Scientist: The target is subunit C of NADH-quinone oxidoreductase from Geotalea uraniireducens, possibly just one domain of it. Its site combines strands, a helical stretch and loops.

The target sequence is MADMAENNRAVIKLREKFASSILEVKEFRGEVTVIVRKEDIVALCKFLKEELRYNLLTDVTAVDYLGKDPRFMVVYNIYSIPNKDRLRIKAPVTEGECTIDTVCGVWTTANWLEREAYDLMGIIFKNHPDLRRIMMTDDWVGHPLRKDYPLQGPDREPYKGRLS

Our starting binder, a minibinder of 83 residues, is DKEEEVEKFLNKLLEEVKEELREAMKKGLSPRELLRLLKRATAKIFRKLYEKFELDEKMWEKIQKRMFKFKKEFKEELRKHFQ

This is the structural model for those sequences.
């Protein structure tokens, strides 16, 4: 399984240029996932778009692994229209430093996708041009898709240290 | 009239996704499971569109805006359902 992912063209090119940034490569059912250090996300995504022609960002989301460290995984689903090829990039993010640099400079669609992830999961996208809530009201406290969010509805207090 | 064909096809696919999600809600899937299903279903929509139409980046941007509105409406429905 890992050997098939290592033969993927994008994986080969990423290892040539970003070897120290790659934490893990895996493949499930024909989909290749590359797990990378968050510090390199902008340069790596720029390379993927400009050199490898992944010109479509279809989603930005986060997974909450409550009880694990790092607690969060930021997930980018990207696609190459000309090559008809998709790739998933994941970046682990700790609860104590719940930030990652914006990729708005790579794909303009990242603007609202990152706002969605911030609003619902509390990932801070550093240098985002307009990072504010898009689904919940501005005075909403907490991030409703986190696993430790209370089920009673909008409350001001469930999460308070993760926005730095 | 390619835009009209794309819109009609997209509308059909989005109604199918909406029905699938509502069935999953009746089956008791969690909010997180429903959001994962939404993401999988919308990814399939993108795939079907590029297989059927050759669209430029401007049209893809319009499609993504439409997909965002759809996701936002469903997430609001989800919030009310689990409130």
């Amino acid at each position: 399984m890992a050997d098939m992912a290592e033969n993927n063209r994008a994986v080969i090119k990423l290892r040539e240029k970003f070897a120290s940034s790659i934490l893990e490569v895996k493949e499930f059912r024909g989909e290749v996932t590359v797990i990378v250090r968050k510090e390199d996300i902008v340069a790596l995504c720029k390379f993927l778009k400009e050199e490898l022609r992944y010109n479509l960002l279809t989603d930005v989301t986060a997974v909450d692994y409550l009880g694990k460290d790092p607690r969060f995984m930021v997930v980018y689903n990207i696609y190459s229209i000309p090559n008809k090829d998709r790739l998933r990039i994941k970046a682990p993010v700790t609860e104590g430093e719940c930030t990652i640099d914006t990729v708005c400079g790579v794909w303009t669609t990242a603007n609202w996708l990152e706002r969605e992830a911030y609003d619902l999961m509390g990932i801070i996208f550093k240098n985002h041009p307009d990072l504010r809530r898009i689904m919940m009201t501005d005075d909403w406290v907490g991030h409703p898709l986190r696993k430790d969010y209370p089920l009673q509805g909008p409350d001001r207090e469930p999460y308070k240290g993760r926005l730095s | 009239d390619k835009e009209e064909e794309v819109e009609k096809f997209l509308n059909k696919l989005l109604e199918e996704v909406k029905e699938e999600l509502r069935e999953a809600m009746k089956k008791g899937l969690s909010p997180r499971e429903l959001l994962r299903l939404l993401k999988r279903a919308t990814a399939k929509i993108f795939r079907k569109l590029y297989e059927k139409f050759e669209l430029d980046e401007k049209m893809w941007e319009k499609i993504q805006k439409r997909m965002f509105k759809f996701k936002k409406e469903f997430k609001e429905e989800l919030r009310k359902h689990f409130q």

Colleague: Its second and third helices face that site. Every structure and outcome here is computed, not measured. Each round is compared with the reference, the best design so far.

Scientist: If Y50M goes into the binder, is the predicted complex more or less stable?

Colleague: Much more stable, so it becomes the reference. In helix 2, tyrosine lies against the target's Y79; methionine keeps that contact and also reaches R86. The flexible chain may fit better than a rigid ring. Binder R47 also gains a salt bridge to target E31.

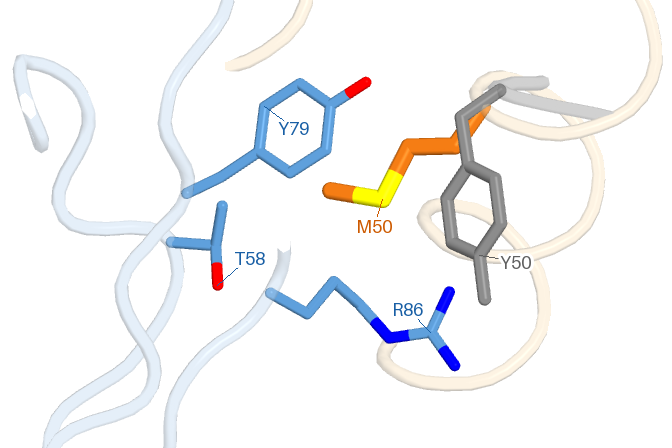
Y50M near target T58, Y79 and R86, with the old side chain gray, the new one orange and target residues blue. Throughout, dashed lines are the polar contacts of just the one model drawn; a bond that most other predictions lack is treated as absent in the text.

Scientist: True or false: R36A+L37Y is predicted to outperform the reference.

Colleague: False, they tie, and the reference stays. In helix 2, position 36 only grazes the target's L145 either way. Unlike leucine, Y37 reaches the target's Y159, K160 and G161, but the added contact brings no net gain.

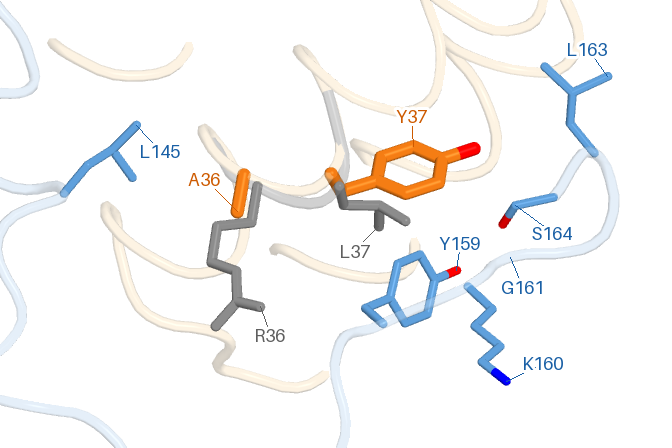
R36A+L37Y near target L145, Y159, K160 and G161.

Scientist: Is it correct to say that E16K should bind better?

Colleague: No, predicted performance is on par, so we leave it out. Neither side chain holds a target contact from helix 1, which probably explains why reversing the charge matters little.

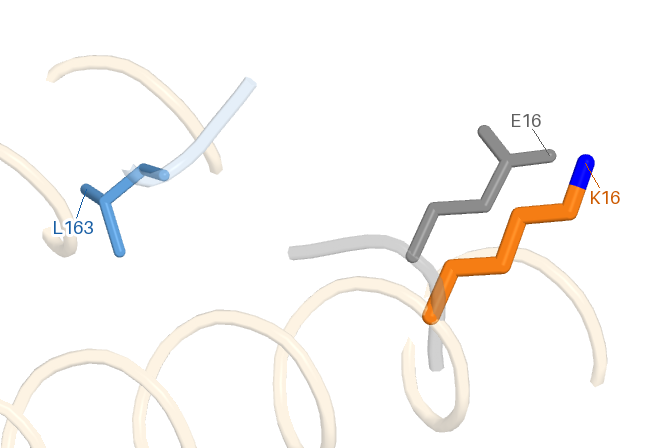
E16K with target L163.

Scientist: Might R32I be expected to bind more poorly?

Colleague: Yes, poorer binding is expected, and arginine stays. From helix 2, it hydrogen-bonds to the backbone of target L145 and rests along L145 and K147. Isoleucine touches P144 instead, and likely suffers from being short and unable to donate that bond.

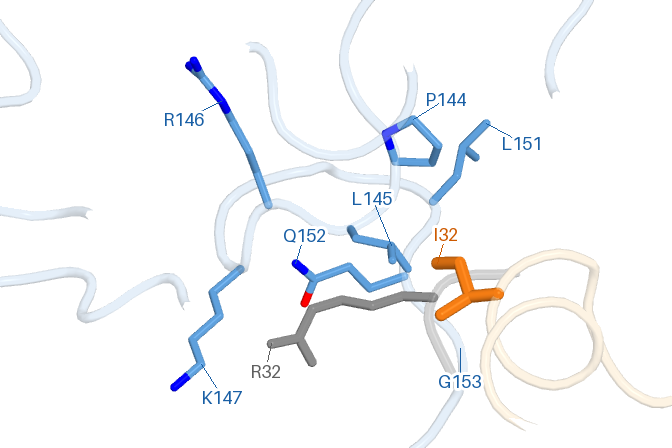
R32I beside target P144, L145 and K147.

Scientist: What does E20W do to predicted stability?

Colleague: It stays about equal, so the reference stands. Like glutamate, the large ring finds no lasting partner on the target from this helix 1 position.

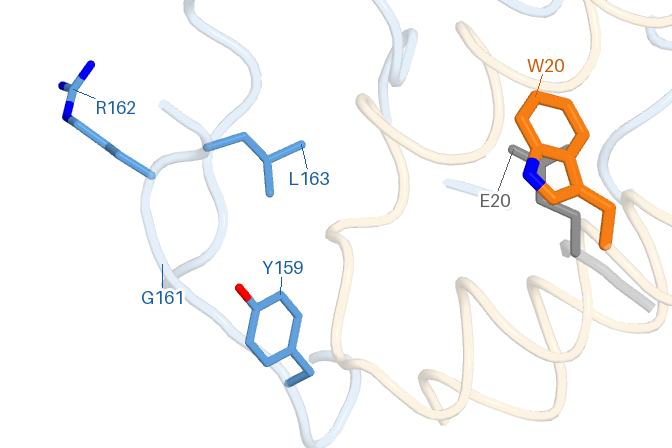
E20W with target Y159, G161, R162 and L163.

Scientist: True or false: K48Q+K71I should outperform the reference.

Colleague: False, it is predicted to underperform, and we drop it. Position 48, in helix 2, stays clear of the target. In helix 3, K71 trades a salt bridge with target E116 for isoleucine contacts with W112 and M135, and the binder shifts. Losing the charge pair is a plausible cause, though neither substitution is tested alone.

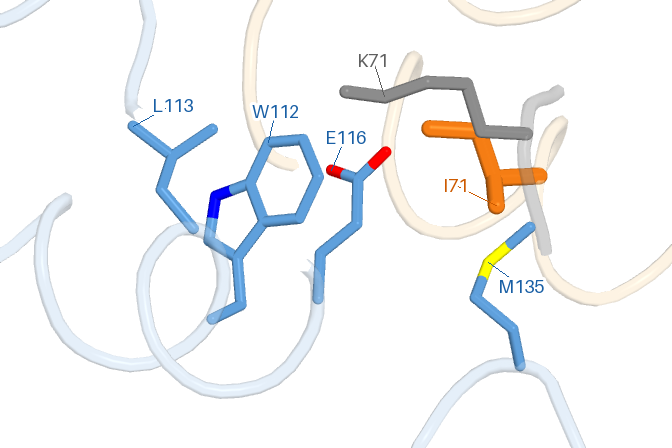
K71I among target W112, L113, E116 and M135.

Scientist: Is it correct that P31M improves predicted binding?

Colleague: Correct, and it becomes the reference. Proline, early in helix 2, has no stable contact, whereas methionine reaches the target's W140 and P144. Covering that nonpolar patch probably helps, even though binder R47 loses its salt bridge to target E31.

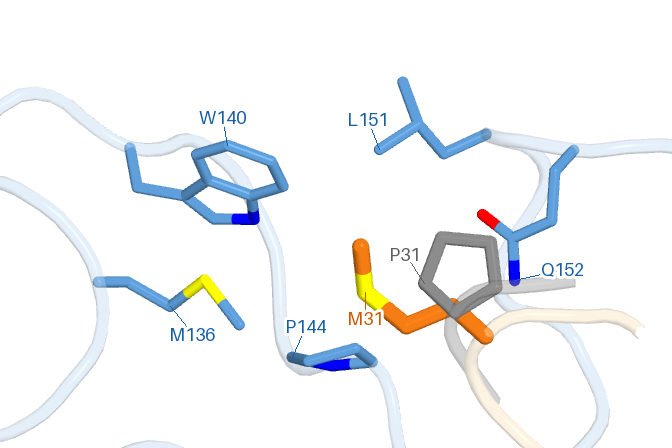
P31M near target M136, W140 and P144.

Scientist: Might L29P+L55P weaken binding?

Colleague: No, predicted binding is similar, and we keep the leucines. Both lie in loops: position 29 remains out of contact, and 55 just brushes target I81 as before. The binder shifts, gaining contacts with target L56 and L57 and losing others with I81, K84 and R86, perhaps an even trade.

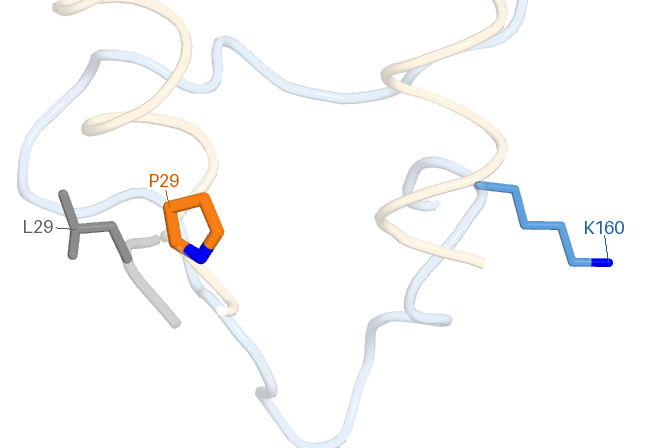
L29P with target K160.

Scientist: With K39R+W60R, is the modelled complex more or less stable?

Colleague: Far less stable, so both are discarded. In the reference, K39 of helix 2 meets target T61, and W60 of helix 3 nestles against target L56 and I81. The variant has no reliable predicted placement, so its contacts are unknown. Putting a charge on that hydrophobic patch could be costly, but K39R may share the blame.

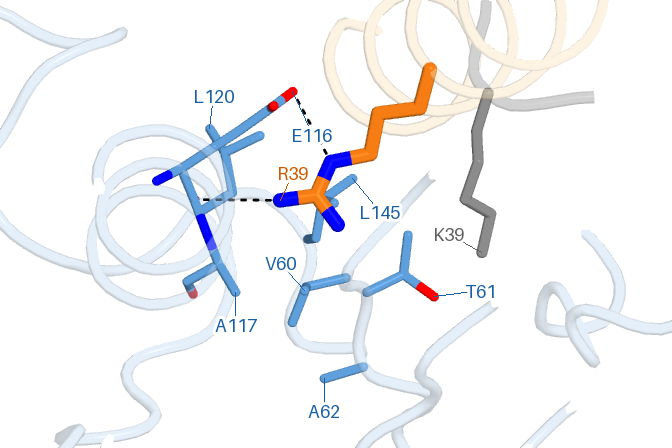
K39R with target T61, E116, L120 and L145.

Scientist: True or false: Q64A is predicted to beat the reference.

Colleague: False, it falls far behind, and glutamine stays. From helix 3, its amide hydrogen-bonds to the backbone of target L57. Alanine cannot, and only skims target T109. Contacts with target I81, K84 and R86 also vanish, but losing those is tolerated with L29P+L55P, which points to the hydrogen bond as an anchor.

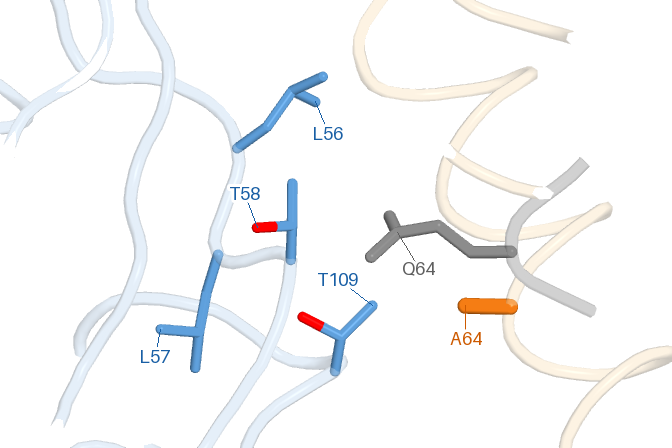
Q64A near target L56, L57, T58 and T109.

Scientist: Is it correct to expect E54R to outperform the reference?

Colleague: No, the prediction is on par, so we retain glutamate. This loop residue forms a salt bridge with target K84, while arginine puts like charges together. The bridge seems to contribute little, perhaps because water screens it.

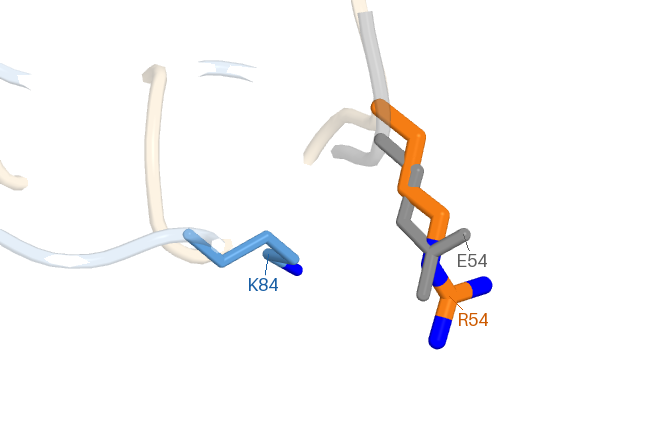
E54R beside target K84.

Scientist: Might F46Y be expected to bind more poorly?

Colleague: No, it should bind better, and it becomes the reference. In helix 2, phenylalanine has only a glancing contact with target T58, while tyrosine sits firmly against it. Binder K75 and R79 also gain hydrogen bonds to the backbone of target M135, so the benefit may come from better seating overall.

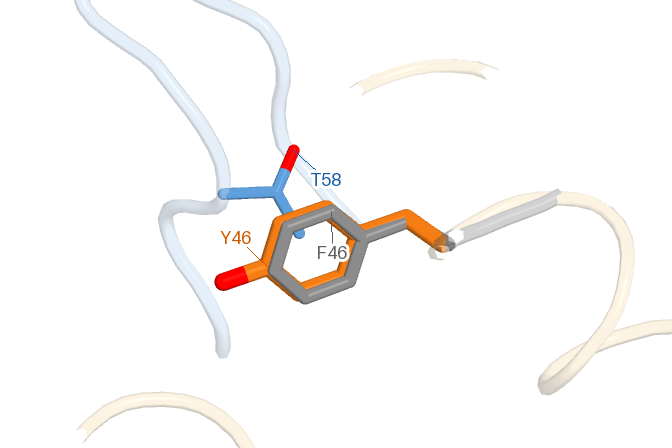
F46Y beside target T58.

Scientist: How stable is the predicted complex with R47H?

Colleague: About equally stable, so arginine remains. Either side chain leans on target R86 from helix 2. Histidine should ease charge repulsion there, yet no advantage appears, and contacts around target I134, M135 and M136 are merely reshuffled.

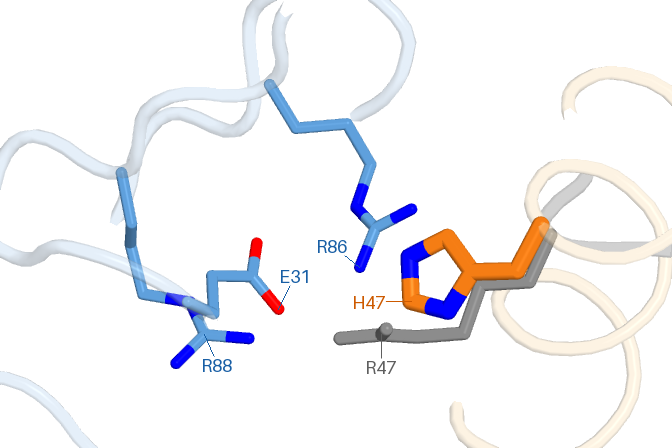
R47H near target E31, R86 and R88.

Scientist: True or false: K72I should come out ahead.

Colleague: False, a tie is predicted, and we keep lysine. Isoleucine gives this helix 3 position a new hydrophobic contact with target I134. Losses elsewhere, at target M135, P144 and K147, may offset it.

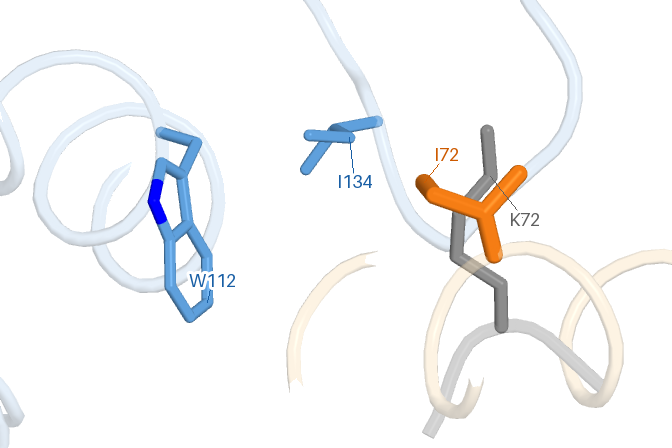
K72I near target W112 and I134.

Scientist: Is it correct that L38Y+K75L is predicted to outperform the reference?

Colleague: Correct, and both are carried forward. In helix 2, L38 has no regular partner, but tyrosine touches target E116 and hydrogen-bonds to it. In helix 3, K75 bonds to the backbone of target I134 and M135; leucine gives that up but still covers both residues and adds W112. Each new side chain seems to suit its surroundings, and we cannot divide the credit.

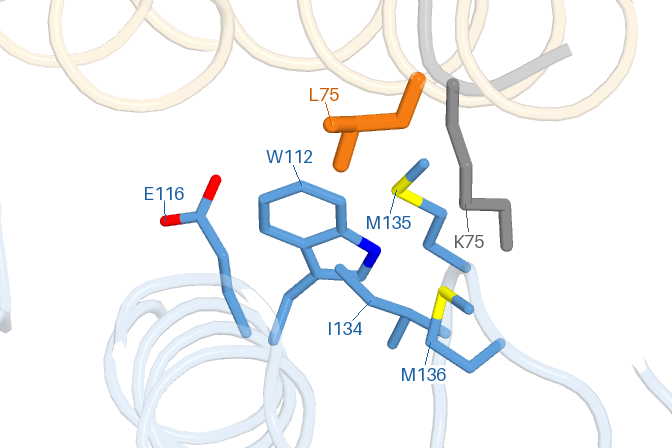
K75L among target W112, I134, M135 and M136.

Scientist: Might Q83L bind more poorly?

Colleague: No, predicted binding is similar, and the reference holds. This is the binder's C-terminal residue, and neither glutamine nor leucine engages the target.

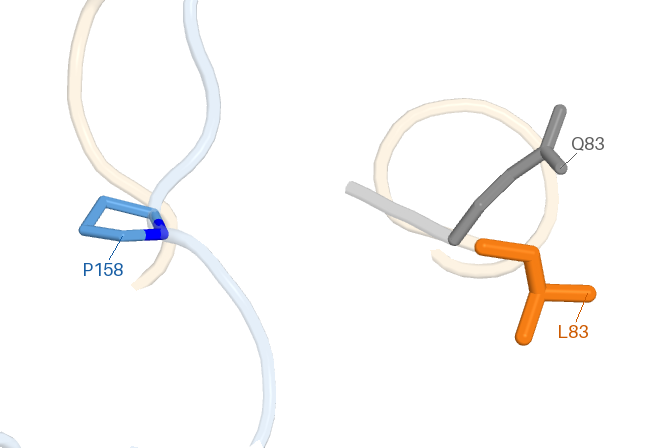
Q83L with target P158.

Scientist: If R79L goes in, is the modelled complex more or less stable?

Colleague: About equally stable, so it is not adopted. Late in helix 3, arginine already lies against target M135. Leucine adds M136, but may mostly replace what arginine's nonpolar stem supplies.

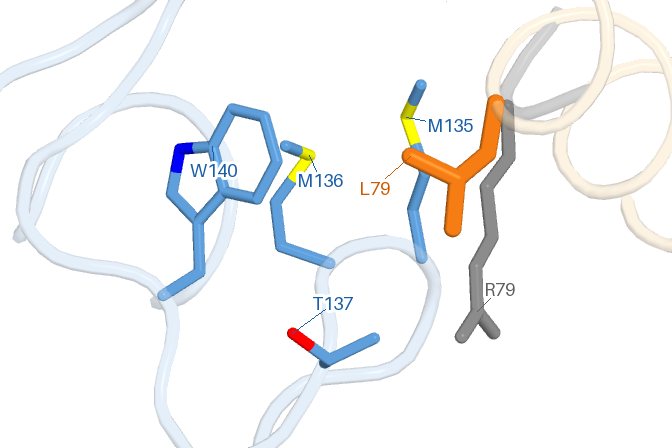
R79L near target M135, M136 and T137.

Scientist: Which design is best overall?

Colleague: The one with P31M+L38Y+F46Y+Y50M+K75L. It is predicted to bind far better than the start, with a confidently modelled interface.

Its sequence is DKEEEVEKFLNKLLEEVKEELREAMKKGLSMRELLRLYKRATAKIYRKLMEKFELDEKMWEKIQKRMFKFKKEFLEELRKHFQ

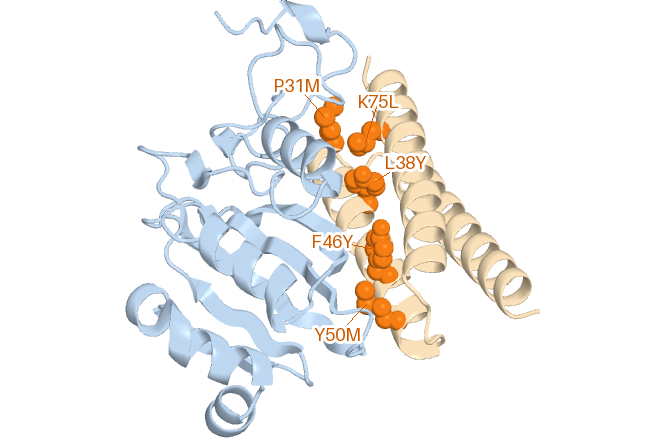
The final complex, with the target pale blue, the binder pale orange and substituted side chains as orange spheres.

Scientist: So what does this target want from a binder?

Colleague: Along the strands, the predictions favor methionine at binder position 50 against target Y79 and R86, tyrosine at 46 against T58, and glutamine at 64 bonding to the L57 backbone. At the target's loops, they favor methionine at 31 by P144 and arginine at 32 bonding to the L145 backbone.

The evidence from paired substitutions is less direct. It supports binder W60 on target L56 and I81, and binder L75 on target W112, I134 and M135. It also supports binder Y38, K39 and K71, which in the final model offer hydrogen bonding and positive charge to the target's acidic D59 and E116.

The predictions argue against removing the hydrogen-bonding side chains at binder positions 32 and 64, and against the pairs K39R+W60R and K48Q+K71I. Extra hydrophobic contact is not enough by itself, as the variants at 37, 72 and 79 suggest.